Q: What are the target and the starting binder?

A: The target is 4a-hydroxytetrahydrobiopterin dehydratase from a Deltaproteobacteria bacterium: MQKTSDIDAMTTLTVSRDGLTREELAHELQLLGKRWSVVSGELRLELLGTMAKTGMVAAFAGALAEEINHHPRILLEYAGLRLMVHTQDATTVTVMDLVYAARLEQWLRSNTWPEKR

The binder is a 78-residue minibinder: DNYDFEEQLEFKDSKGNKVIAKVFIEKKGPSVYHVLAIFDVNGEEWELRMIIKEKISSFKELAKVIIENIKEAIKLIQ

Predicted complex (target, then binder):
Amino acid sequence: MQKTSDIDAMTTLTVSRDGLTREELAHELQLLGKRWSVVSGELRLELLGTMAKTGMVAAFAGALAEEINHHPRILLEYAGLRLMVHTQDATTVTVMDLVYAARLEQWLRSNTWPEKR
Amino acid sequence: DNYDFEEQLEFKDSKGNKVIAKVFIEKKGPSVYHVLAIFDVNGEEWELRMIIKEKISSFKELAKVIIENIKEAIKLIQ
Repeated sequence: MQKTSDIDAMTTLTVSRDGLTREELAHELQLLGKRWSVVSGELRLELLGTMAKTGMVAAFAGALAEEINHHPRILLEYAGLRLMVHTQDATTVTVMDLVYAARLEQWLRSNTWPEKR
Repeated sequence: DNYDFEEQLEFKDSKGNKVIAKVFIEKKGPSVYHVLAIFDVNGEEWELRMIIKEKISSFKELAKVIIENIKEAIKLIQ
């Protein structure tokens, strides 16, 4: 996979189960931003906020999962939301995981979702 | 081309509080802007990454859109 230039380019990648190399993952993770991390081979999103506000994110995340046929686990808790996406039987983050994360991050940036520094 | 364009914007939020935001602007295409804004809310520093897909004819118009986005983000914080 060629390195993408930004989050918008990332959303246009051809969805596949192909795994990213360490170098590719590091580059694309930097573009996703600091609310994303990799934990145990999964892309993880962390958002703080009231359940009502983060519930809107969960609603979009569910709709996105159906649209691209790739489904995360979502924990909607009192203090925030945690989302984890991975590809079954993959040992690394895949292009499919990345496209999901990019689409969700694109939505967050289009819906004015801030981060505490 | 990577526009490392930097500005400071000053405005009042919906509650009348003064906001000073440092913004970094990259024009990605004719009608596509990626913007990073950094500002304080209640003594804490926040950042907002924005994707703005609009036809904008001037910096004044772009700044108005950026300010509107920051105001919406502040509502989410509060």

Q: Where do they meet?

A: The binder's fourth strand and helix meet the target's C-terminal stretch, Q106 to R117. Target D6, D8 and K53 also take part. All structures here are models, so every effect on binding is a prediction. Each round's substitutions are made in the baseline, the best binder so far, and compared with it.

Q: What happens with W46A, I51Y, K75W and L76Q?

A: The design ranks far lower. In the baseline, strand residue W46 lies against target P114, E115 and K116, I51 meets target Q106 and R109, and helix residues K75 and L76 reach target K53. The variant has no reliable placement, so its contacts are unknown.

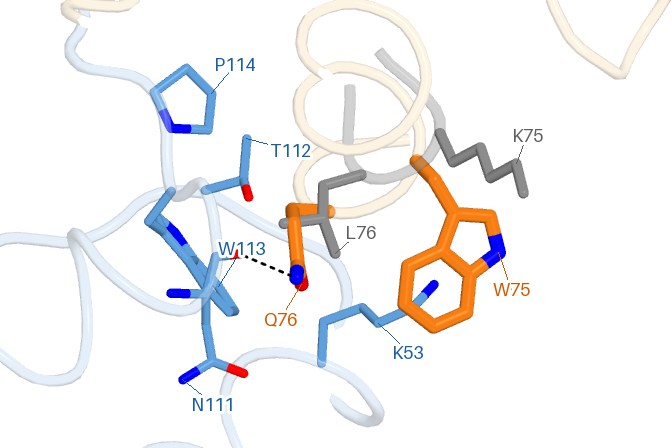
L76Q and K75W near target K53, W113 and P114, with old side chains gray, new ones orange and target residues blue. Throughout, dashed lines are the polar contacts of just the one model drawn; the description keeps to bonds found in a majority of the models.

Q: And I38L, E45P, E47S and E72Y?

A: A large predicted loss. Strand positions 45 and 47 keep their backbone hydrogen bonds but lose their salt bridges to target R117, a plausible cost. L38 still touches R117, while helix residue Y72 only grazes target T112.

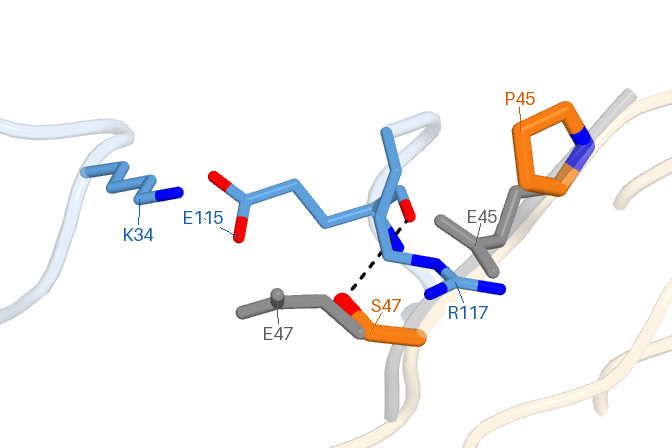
E47S and E45P with target K34, E115 and R117.

Q: How about K28Y, E44V, N69S and I77V?

A: Computed binding drops sharply. Strand positions 28 and 44 lose salt bridges to target D6 and K116, and the shorter S69 hardly reaches target T112. Charge pairing may matter, though no substitution is isolated.

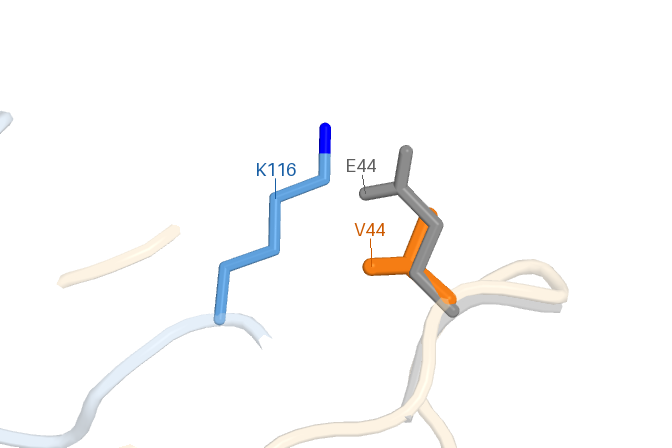
E44V with target K116.

Q: What does R49T do alongside I77V?

A: It ranks worse. T49, on the fourth strand, removes a like-charge pairing with target R109 while still touching it, and V77 stays against target P114. These contacts don't explain the loss.

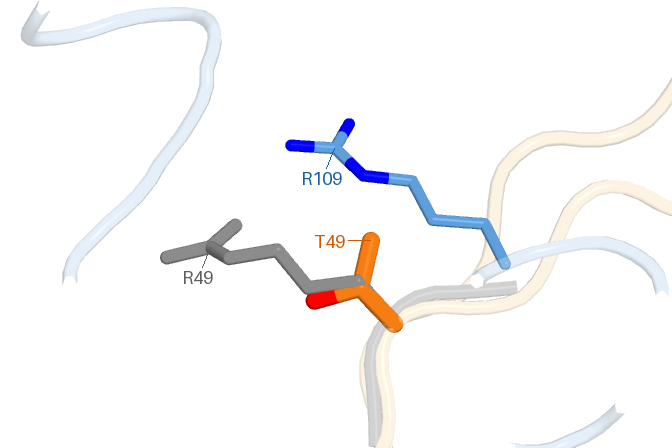
R49T with target R109.

Q: What about W46N and N69I?

A: Predicted affinity is much lower, and the model cannot place the binder with confidence. Asparagine offers little of the ring surface W46 presented to target P114 through K116, but I69, replacing a contact with target T112, could also contribute.

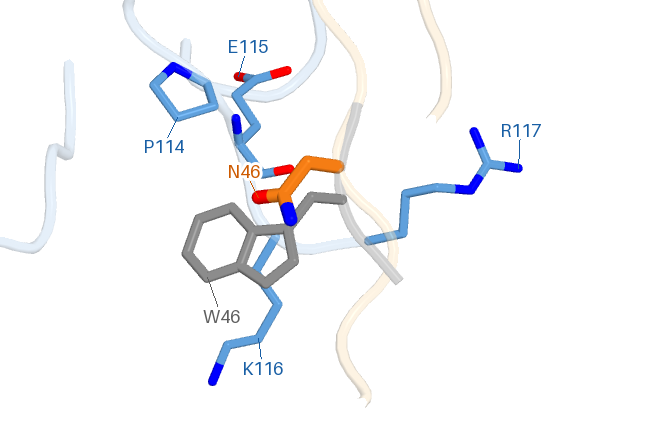
W46N laid onto the earlier pose, with target P114 to R117.

Q: And F59Y with K75S?

A: The ranking holds about steady, and the baseline stays. Helix position 59 has no stable target contact either way. S75 loses the backbone hydrogen bond to target K53, which seems dispensable here.

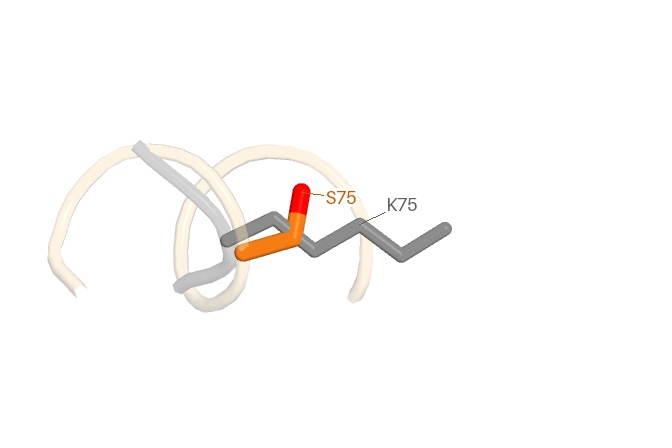
K75S, with no target residue close enough to draw.

Q: What comes of S14D and L76E?

A: Computed binding is essentially unchanged. Loop position 14 stays off the interface. E76 gains a salt bridge to target K53 but gives up target W113 and P114, and neighboring helix contacts disappear. The new charge pair may just offset the lost packing.

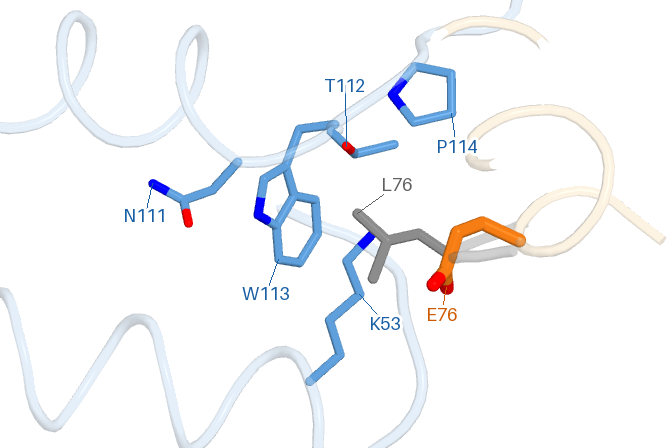
L76E with target K53, W113 and P114.

Q: How do K28R, W46T, M50W and I77M fare?

A: They rank far worse, with no dependable model of the complex. Threonine removes the ring at 46, and tryptophan adds bulk where strand residue M50 only brushed target R109. Either might hurt, as might altering the contacts with target D6 and P114.

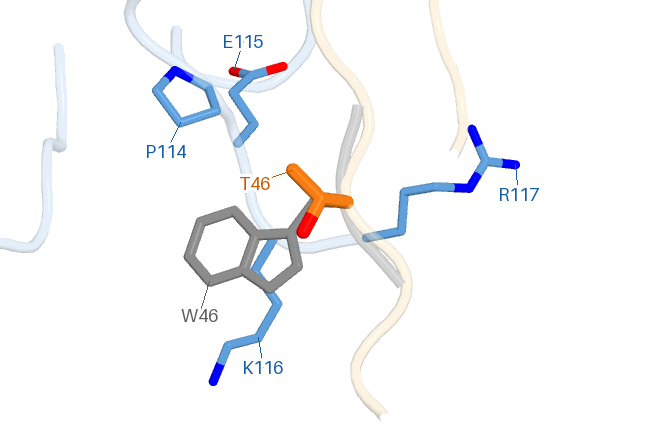
W46T laid onto the earlier pose, with target P114 to R117.

Q: What about E45Y and I51D?

A: Predicted affinity is lower. Y45 cannot form the salt bridge to target R117. D51 abandons target Q106 and R109 and sits near target D8, where repulsion is likely. Binder K28 and H34 also lose their polar links to target D6 and D8.

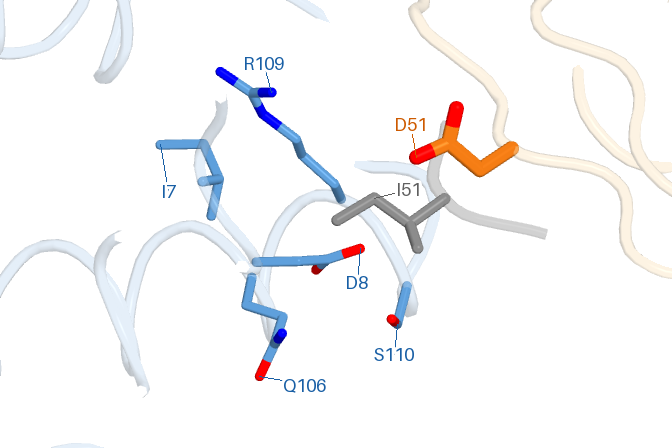
I51D with target D8, Q106 and R109.

Q: And W46Y, I51K, N69D and L76Y?

A: A large predicted loss, with the binder's position left uncertain. Lysine at 51 would bring positive charge toward target R109, and tyrosine at 76 would add bulk beside target W113, but the cause is unresolved.

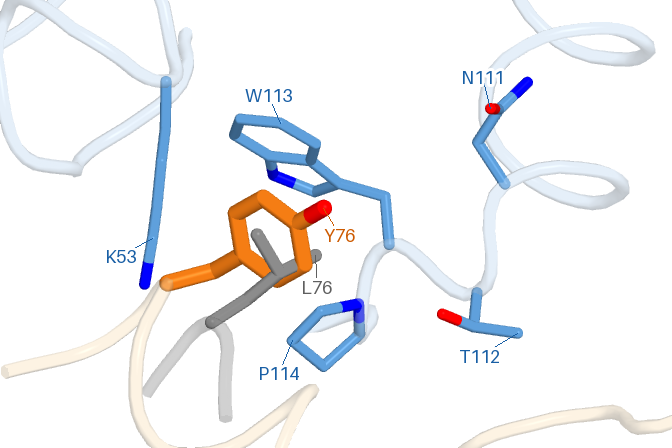
L76Y with target K53, W113 and P114.

Q: What do E72N and L76I do?

A: The design ranks higher and becomes the baseline. In the helix, N72 still touches target T112. I76 keeps target W113 and P114 and the backbone hydrogen bond to target K53, though it no longer rests against that lysine. A branched hydrophobic side chain may fit better, or removing the charge at 72 may help.

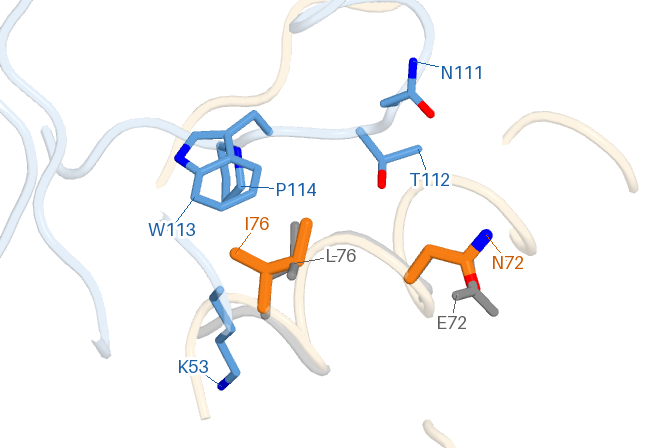
L76I and E72N with target K53 and N111 to P114.

Q: How about H34R and K75F?

A: Computed binding goes down steeply. On the third strand, H34 touched target D6 and hydrogen-bonded to D8; arginine does neither, despite its complementary charge. F75 adds contact with target K53, but binder I51 loses its backbone hydrogen bond to target R109.

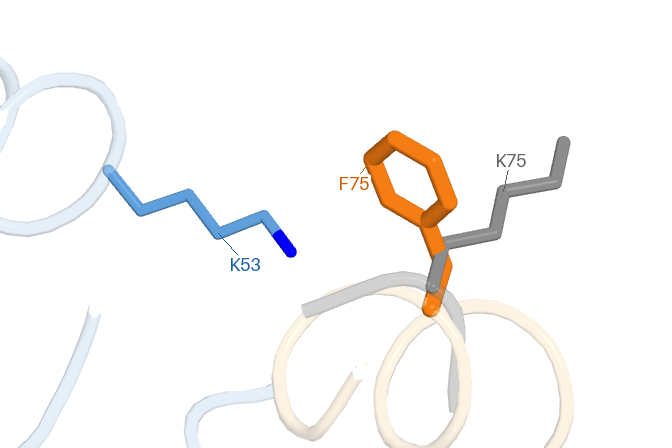
K75F with target K53.

Q: And Q8I, W46Y, A63L and A73G?

A: They rank about the same, so none is kept. Strand position 8 and helix position 63 lie off the interface. Y46 holds target E115 and K116 but lets go of P114, and G73 only skims target T112 and P114. Smaller side chains appear tolerable at 46 and 73 in this combination.

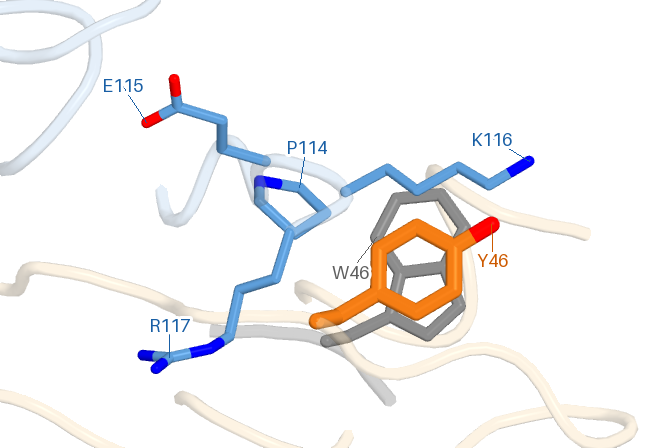
W46Y with target P114 to R117.

Q: What follows from E45Q and Q78D?

A: There is no clear change in predicted affinity. Q45 loses the salt bridge to target R117 but keeps the packing and backbone hydrogen bond, while terminal D78 retains its backbone bond to target K53. That bridge therefore looks optional, at least here.

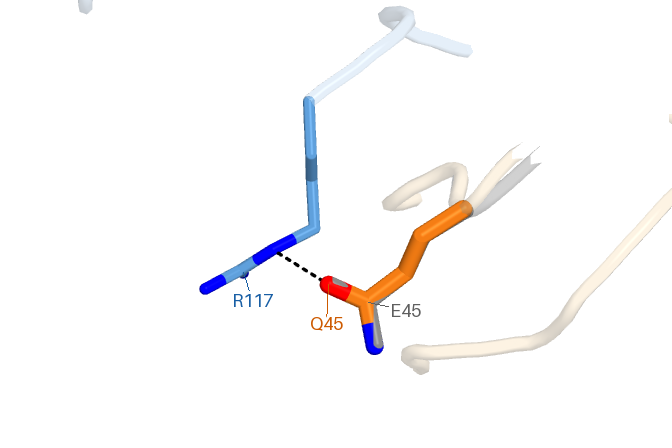
E45Q with target R117.

Q: What about K28N and A73L?

A: The pair ranks much lower and yields no trustworthy placement. Asparagine cannot form a salt bridge with target D6, and leucine may crowd the space where A73 meets target T112 and P114.

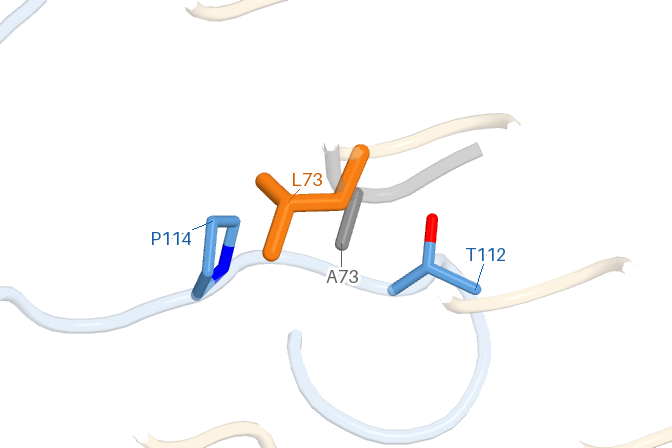
A73L laid onto the earlier pose, with target T112 and P114.

Q: And V35A, W46Y, L48A and A63L?

A: A predicted gain, and all four enter the baseline. On the fourth strand, Y46 gives up target P114, while A48 gives up target W113 but keeps T112 and P114. Binder E47 and M50 gain contact with target E115 and T112 respectively, and N72 leaves T112. Positions 35 and 63 stay off the interface. Perhaps alanine lets the strand settle closer. W46Y and A63L appeared in a neutral round, which points toward L48A or V35A without proving it.

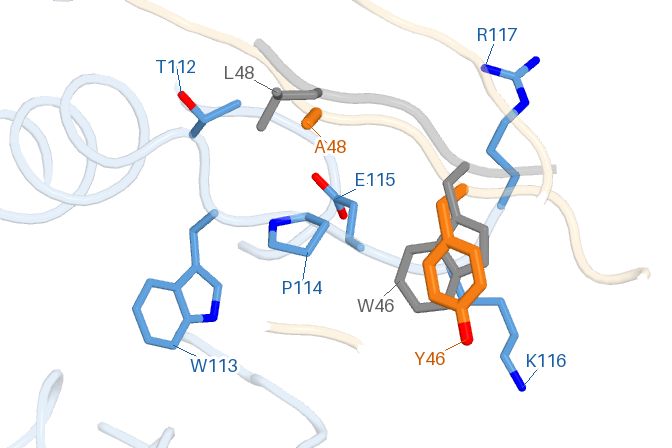
W46Y and L48A with target T112 to R117.

Q: What happens with H34R, Y46W, E54K and N72E?

A: Computed binding goes down. W46 regains target P114, but R34 again loses target D6 and D8, and E72 loses the hydrogen bond N72 made to the backbone of target N111. Loop position 54 makes no lasting contact. The lost hydrogen bonds may outweigh the restored packing.

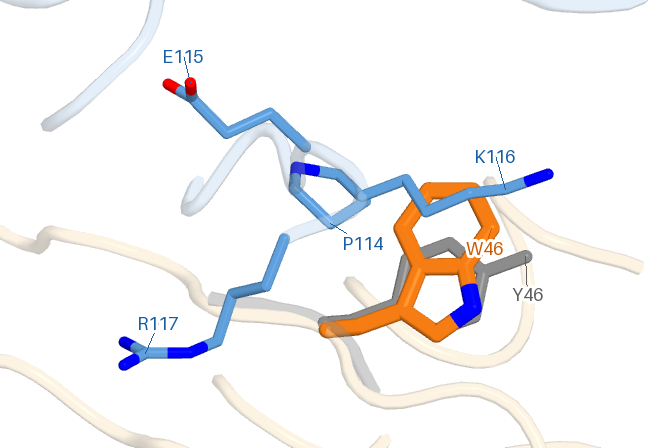
Y46W with target P114 to R117.

Q: Which design is best overall?

A: The one carrying V35A, W46Y, L48A, A63L, E72N and L76I. It ranks far better than the start, with a confidently predicted interface.

Its sequence is: DNYDFEEQLEFKDSKGNKVIAKVFIEKKGPSVYHALAIFDVNGEEYEARMIIKEKISSFKELLKVIIENIKNAIKIIQ

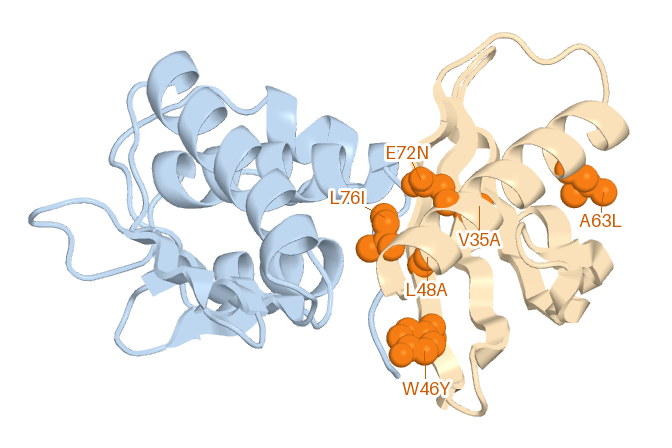
The final complex, with the target pale blue, the binder pale orange and side chains that differ from the start as orange spheres.

Q: What does this target want from a binder?

A: The predictions favor a strand whose backbone hydrogen-bonds to target R117, E115 and R109 through binder positions 45, 47 and 51. Acidic E44 and E47 complement target K116 and R117, while 45 tolerates glutamine. Binder K28 and H34 suit target D6 and D8.

For packing, they favor an aromatic ring at 46, isoleucine at 51, and compact side chains around target T112 to P114: alanine at 48 and 73, and isoleucine at 76. Asparagine at 72 adds a hydrogen bond to target N111.

They disfavor small residues at 46, charge at 51, arginine at 34, bulk at 73 and removing several salt bridges together. Each of these came with other substitutions, so the individual effects remain inferences.